# Designing a nanobody against a Chloroflexota DUF5678 domain-containing protein

Target sequence: MYDIAERAEFIAKGQKVYEKLKGELEPAHEGEIVAIHPQSGDHFLGKSLNVADEKAFAKYPDQWLYFVRIGSPEATLPLKTW

Starting nanobody, numbered sequentially: QVQLQESGGGLVQAGGSLRLSCAASGTDYIILIMGWYRQAPGKERELVAGITSGGSARYADSVKGRFTISRDNAKNTVYLQMNSLKPEDTAVYYCAVVAEDTEPGGPWYEYWGQGTQVTVSS

The predicted pose of the binder on its target:
């Protein structure tokens, strides 16, 4: 289980990366999924959560990812499935 | 809402096998990822294995080569075949799913089962 402060820091880092990308991703990729690796600032696009996750796993296996549906601010999910 | 029903837990001798099943039911959701977590007494819950709707599977290092995850998309059911069981595998095993709302632009949700006990005796 994540420590509360560690989880908040993870989410904040992921949000910072998304905000830097927002102008590029919205509106061009609205409705698509971006998987963000907050520690590196890398991101991975997919038409679905599964596709974005597969791309991110190839470089960052077994690590927490910050998922966002582009253009949908409440559609976020921190997930460790890779 | 997604409802999860685990089965297949129990008591088994070290070196033995168990197969866990978890059926997901509900309306108005698409199941994207299904997985198994476990929690031993005094420890934090940990991911054991996960599988996407496309069939990509992932495993914790401690179970690689011994456990196999699979899913039947038509039945929304995930399975965990546990072979070469060790006393260290003793835990409550939880089914979990990541689902999305069928409404466009809806959020993602995590749902958890009630857990099934696995006890491996020496």
């Amino acid at each position: 289980m994540y420590d509360i402060a560690e989880r908040a820091e993870f989410i904040a880092k992921g949000q910072k990366v998304y905000e830097k990308l927002k102008g590029e991703l919205e509106p061009a990729h609205e409705g698509e999924i971006v998987a963000i690796h907050p520690q590196s600032g890398d991101h991975f696009l997919g038409k679905s959560l599964n596709v974005a996750d597969e791309k991110a796993f190839a470089k960052y296996p077994d690590q927490w990812l910050y998922f966002v549906r582009i253009g949908s601010p409440e559609a976020t999910l921190p997930l460790k499935t890779w | 809402q997604v409802q999860l029903q685990e089965s297949g837990g129990g008591l088994v001798q070290a070196g033995g096998s168990l197969r866990l099943s978890c059926a997901a039911s509900g309306t108005d959701y698409i199941i994207l990822i299904m997985g198994w977590y476990r929690q031993a007494p005094g420890k934090e819950r940990e991911l054991v294995a996960g599988i996407t709707s496309g069939g990509s599977a992932r495993y914790a290092d401690s179970v690689k080569g011994r456990f196999t995850i699979s899913r039947d998309n038509a039945k929304n059911t995930v399975y965990l075949q546990m072979n070469s069981l060790k006393p260290e595998d003793t835990a409550v095993y939880y089914c979990a799913v990541v689902a999305e709302d069928t409404e466009p632009g809806g959020p993602w949700y995590e749902y958890w089962g009630q857990g099934t006990q696995v006890t491996v005796s020496s």

All structures and outcomes here are computed predictions, assessed at the interface rather than measured.

## 1. S56V

Problem: The starting design is the first template, and its S56 grazes target E54. Is S56V likely to harm binding?

Solution: No, it is predicted to be neutral, and the template stays. Valine only brushes target N50, suggesting a peripheral position. Elsewhere, binder E110 gains a salt bridge to target R7, and binder W112 meets target Y2.

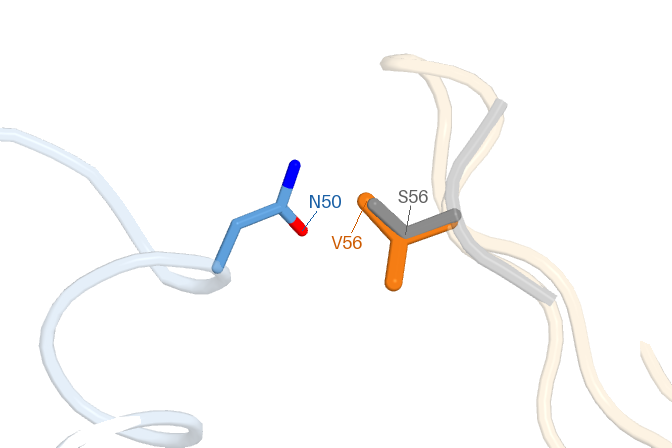
S56V near target N50, old binder overlaid on the new pose, with the old side chain gray, the new orange and target residues blue. Only one of the repeated predictions is pictured each time, with dashes for its possible hydrogen bonds; the description keeps to bonds found in a majority of the models.

## 2. G54E, G106V, W108S

Problem: Binder G54 grazes target N50, and G106's backbone hydrogen-bonds to target R69. Binder W108 nestles among target I33, L49, F67, V68, R69, A75, T76 and L77. Do G54E, G106V and W108S compromise predicted binding?

Solution: Yes, severely. No reliable pose emerges. Losing tryptophan's broad hydrophobic surface is a plausible cause, though no substitution is isolated.

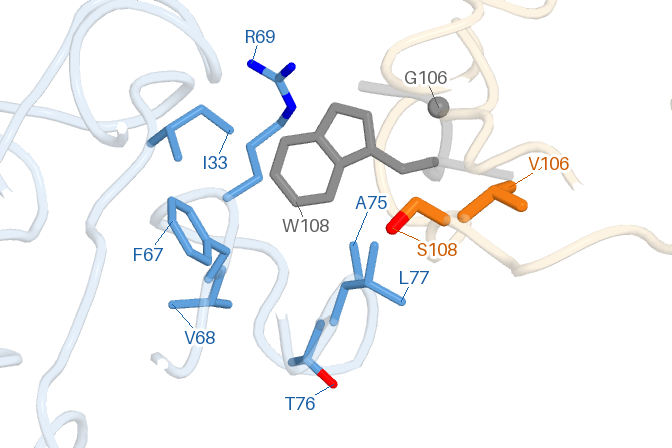
W108S and G106V with target I33, F67, R69 and L77.

## 3. R58L, W108H

Problem: Binder R58 lies against target F57 and W82, while binder W108 fills its largely hydrophobic site. Do R58L and W108H tend to improve or spoil predicted binding?

Solution: They spoil it badly, leaving the pose uncertain. Histidine may be too small and polar for the site, but either change could contribute.

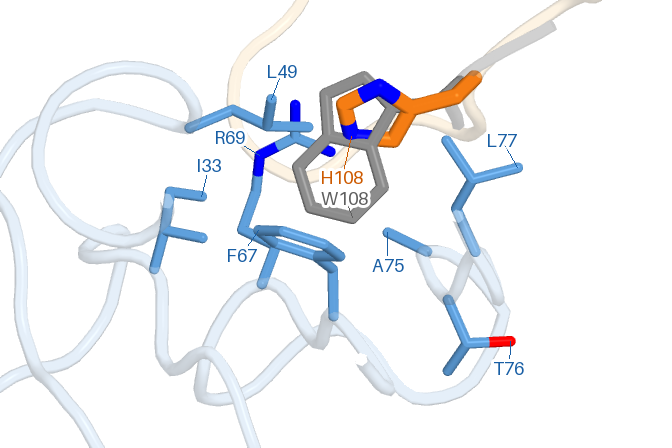
W108H overlaid on the template's pose, with target I33, L49 and F67.

## 4. R58L

Problem: R58L alone replaces the arginine beside target F57 and W82. Is predicted binding stronger or weaker?

Solution: Weaker, with no dependable pose. These aromatic rings may prefer a long, positively charged neighbor to a shorter, branched one.

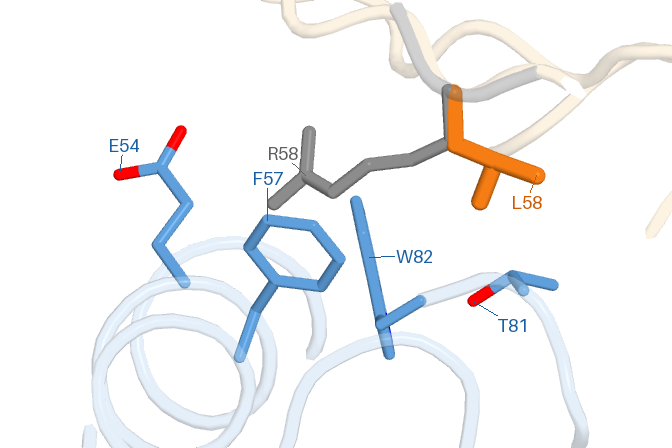
R58L overlaid on the template's pose, with target F57 and W82.

## 5. L32Y, G106T

Problem: Binder L32 rests on target L49, and binder G106 hydrogen-bonds to target R69. Is predicted binding preserved with L32Y and G106T?

Solution: No, it is reduced, and the mutant cannot be placed confidently. Tyrosine may crowd the contact, or threonine may restrict a backbone that needs glycine's freedom.

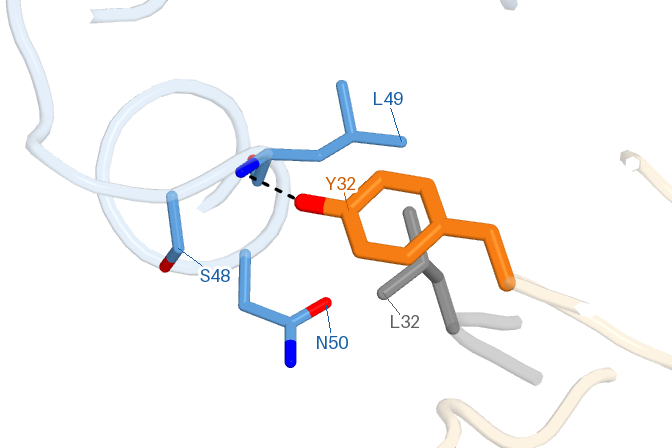
L32Y with target S48, L49 and N50.

## 6. L32K

Problem: L32K replaces the leucine touching target L49. Is it likely to harm binding?

Solution: Yes, the predicted harm is large, and no convincing complex forms. A charged side chain probably suits this leucine-to-leucine contact poorly.

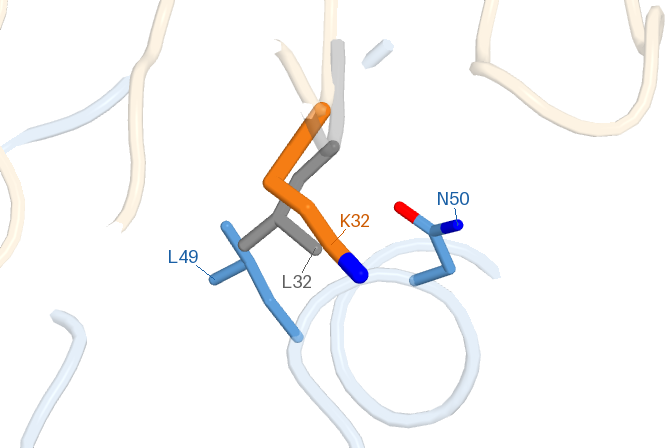
L32K with target L49 and N50.

## 7. I33Y, S56E, G106P

Problem: Binder I33 contacts target L49, T81 and W82, binder S56 grazes target E54, and binder G106 hydrogen-bonds to target R69. Do I33Y, S56E and G106P compromise predicted binding?

Solution: Yes, greatly, and the pose is unresolved. Tyrosine's bulk, repulsion between glutamates and proline's rigidity are all possible causes.

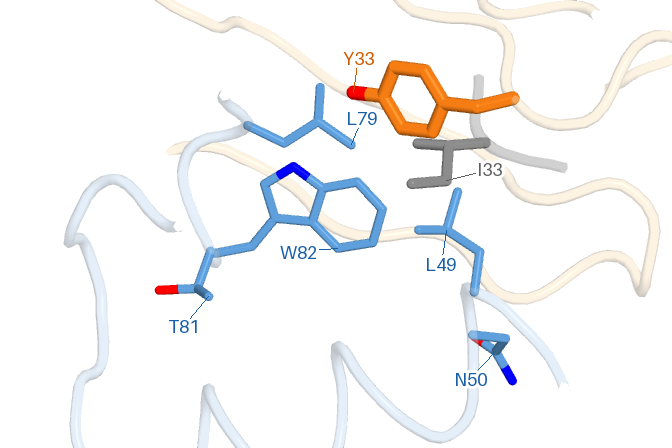
I33Y with target L49, T81 and W82.

## 8. V98K, W108M

Problem: Binder V98 touches target L79, and binder W108 sits among target I33, L49 and their neighbors. Do V98K and W108M tend to improve or spoil predicted binding?

Solution: They spoil it severely, with no trustworthy pose. Adding charge beside a leucine and removing the aromatic ring could each disrupt hydrophobic packing.

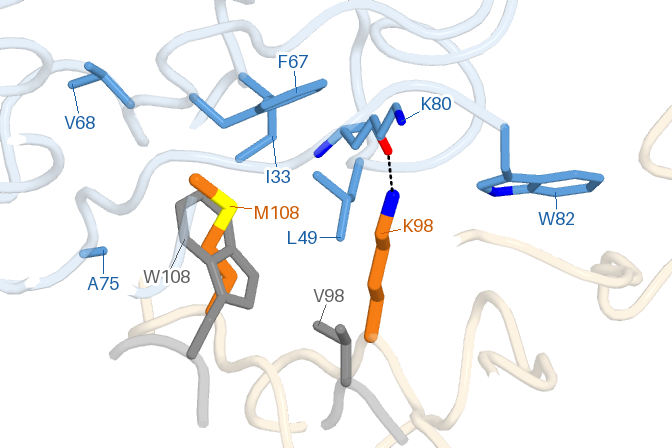
W108M and V98K with target I33, L49, F67 and K80.

## 9. T52D, P107T

Problem: Binder T52 leans on target W82, while binder P107 skims target R69, E74 and A75. With T52D and P107T, is predicted binding stronger or weaker?

Solution: Stronger, so this mutant becomes the template. D52 keeps the contact with target W82 and T107 settles against target A75, although binder S53 loses its hydrogen bond to target N50. Removing proline may let the loop fit closer, but neither substitution is tested alone.

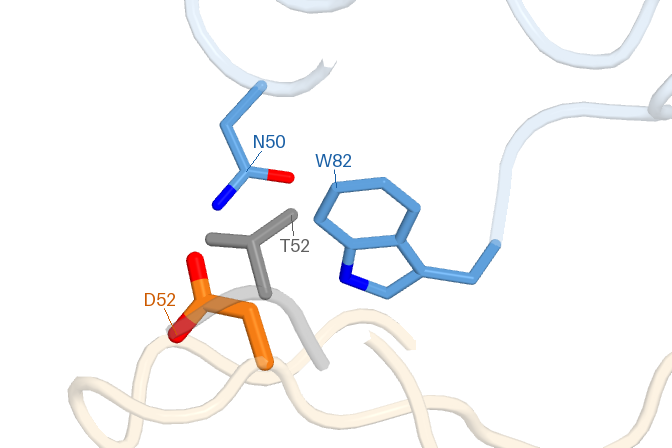
T52D with target N50 and W82.

## 10. E100Q

Problem: Binder E100 forms a salt bridge with target R69. Is predicted binding preserved in the E100Q mutant?

Solution: No, it falls sharply, and no reliable pose remains. Glutamine is similar in size but neutral, so the negative charge probably matters.

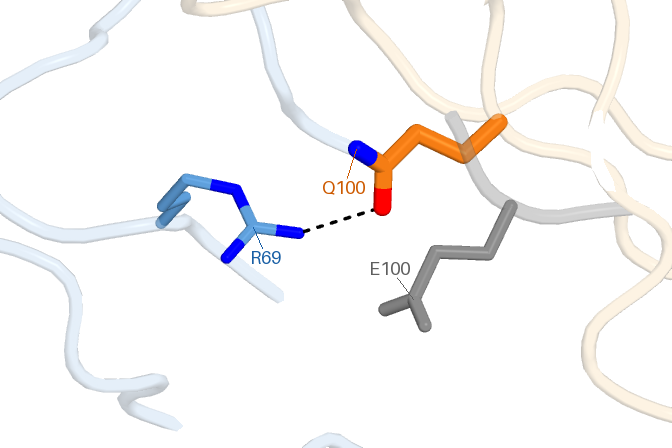
E100Q with target R69.

## 11. G50D, D52Y, R58K

Problem: Binder G50 grazes target W82, and binder D52 rests against it. Binder R58 contacts target F57 and W82 and, in this template, forms a salt bridge with target D53. Are G50D, D52Y and R58K likely to harm binding?

Solution: No, they are predicted to help, and all three enter the template. D50 meets target W82, while Y52 lies against target L49 and N50 and hydrogen-bonds to target D53. K58 keeps both aromatic contacts without the salt bridge. Binder E110 gains contact with target L77, and binder I33 loses target W82. Tyrosine's reach may help, though its share is not isolated here.

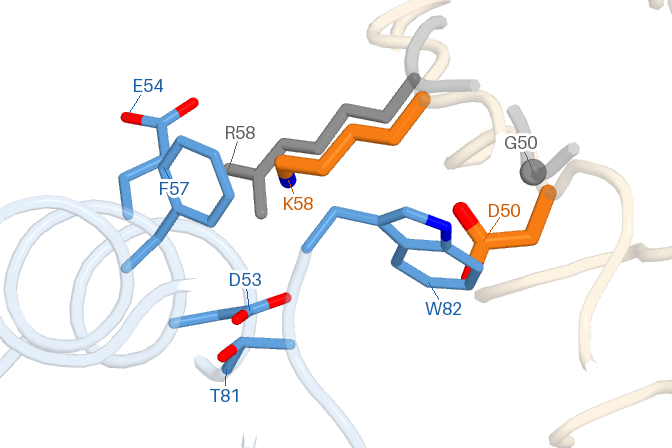
R58K and G50D with target D53, F57 and W82.

## 12. Y59V

Problem: Binder Y59 only skims target W82. Does Y59V compromise predicted binding relative to the template?

Solution: No, it is an improvement and is carried forward. Valine touches target W82 just as lightly, so the contacts do not explain the gain.

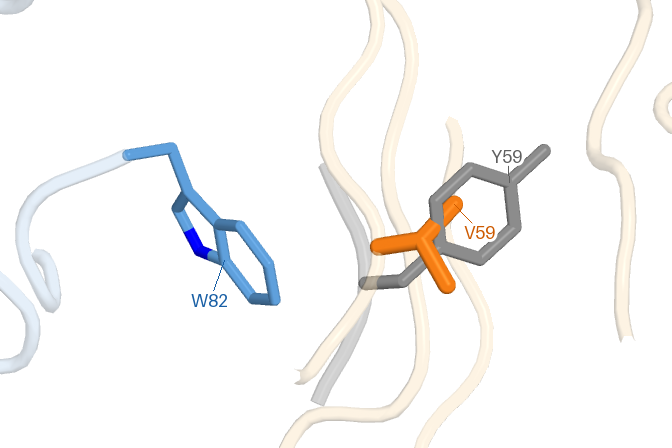
Y59V with target W82.

## 13. W108Y

Problem: Binder W108 now contacts target I33, L49, V68, R69, A75, T76 and L77. Does W108Y tend to improve or spoil predicted binding?

Solution: It spoils it badly. Tyrosine loses target I33, V68 and R69, suggesting that its smaller ring cannot fill the site. Binder R45 and T107 also lose target Y2 and A75, respectively. New contacts from binder I33, V98 and D101 do not compensate.

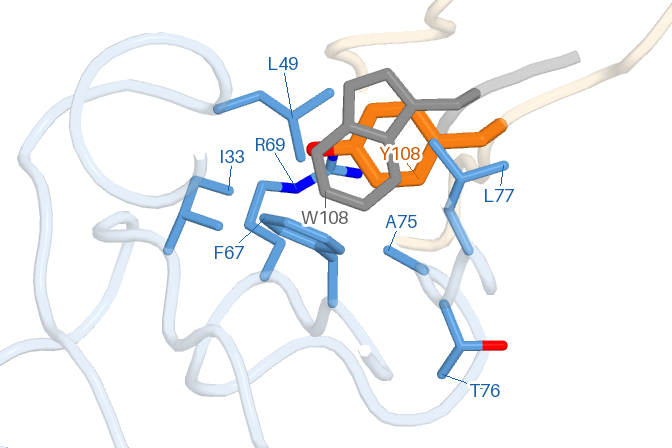
W108Y with target I33, L49, R69 and L77.

## 14. L32F, D101S

Problem: Binder L32 rests on target L49, and binder D101 brushes target R69. With L32F and D101S, is predicted binding stronger or weaker?

Solution: Much weaker, with an uncertain pose. Phenylalanine may be too bulky despite being hydrophobic, though losing an acid near target R69 could also matter.

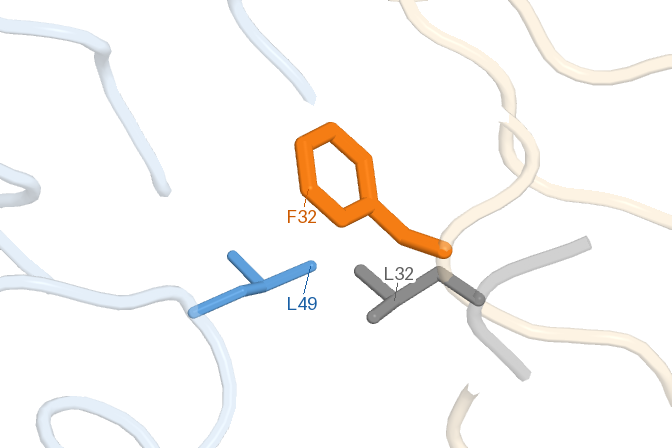
L32F with target L49.

## 15. S56N, K58I, D101G

Problem: Binder S56 now hydrogen-bonds to target E54, binder K58 contacts target F57 and W82, and binder D101 grazes target R69. Is predicted binding preserved with S56N, K58I and D101G?

Solution: No, it is greatly reduced. N56 keeps the hydrogen bond, but I58 loses target F57 and G101 makes no lasting contact. Binder V98 and W108 gain target L77 and F67, respectively. The loss echoes R58L, suggesting that position 58 needs length or charge, although the other substitutions may contribute.

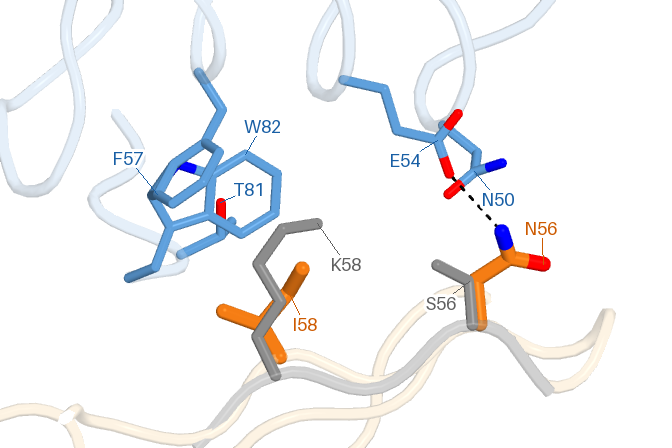
K58I and S56N with target E54, F57 and W82.

## 16. Y52V

Problem: Binder Y52 lies against target L49, N50 and D53, hydrogen-bonding to the aspartate. Is Y52V likely to harm binding?

Solution: Yes, the predicted loss is large. Valine makes no consistent target contact, and binder S56 loses its hydrogen bond to target E54. Threonine and aspartate serve in earlier templates, but this one appears to depend on tyrosine's reach and hydroxyl.

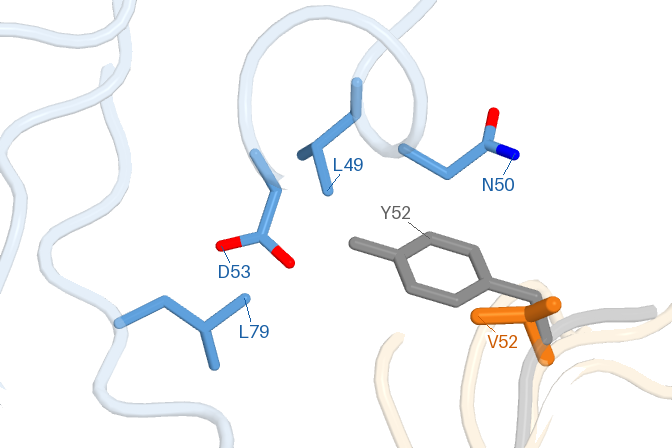
Y52V with target L49, N50, D53 and L79.

## What this target wants

The best design is mutant 12, which carries G50D, T52Y, R58K, Y59V and P107T relative to the start. It is predicted to bind far better, with a confidently modelled interface.

Final sequence: QVQLQESGGGLVQAGGSLRLSCAASGTDYIILIMGWYRQAPGKERELVADIYSGGSAKVADSVKGRFTISRDNAKNTVYLQMNSLKPEDTAVYYCAVVAEDTEPGGTWYEYWGQGTQVTVSS

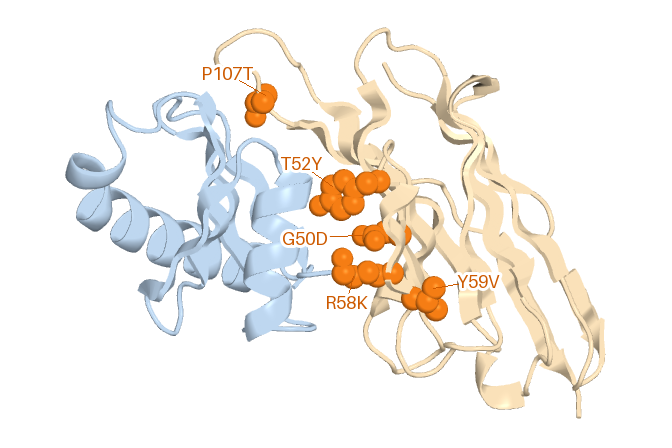
The final complex, target pale blue and binder pale orange, with side chains that differ from the start as orange spheres.

In the binder's CDR3 loop, the predictions favor tryptophan at 108 to fill the largely hydrophobic site around target I33, L49 and L77, and a negative charge at 100 to pair with target R69. Binder G106 also hydrogen-bonds to that arginine, and binder T107 to the backbone of target E74, though neither position is tested alone.

In CDR1 and CDR2, they favor leucine at 32 against target L49, tyrosine at 52 reaching target D53, and lysine or arginine at 58 beside target F57 and W82. Valine is preferred to tyrosine at 59 for unclear reasons.

The predictions argue against shrinking binder W108, neutralizing E100, putting lysine at 32, or placing shorter, branched hydrophobic residues at 52 or 58.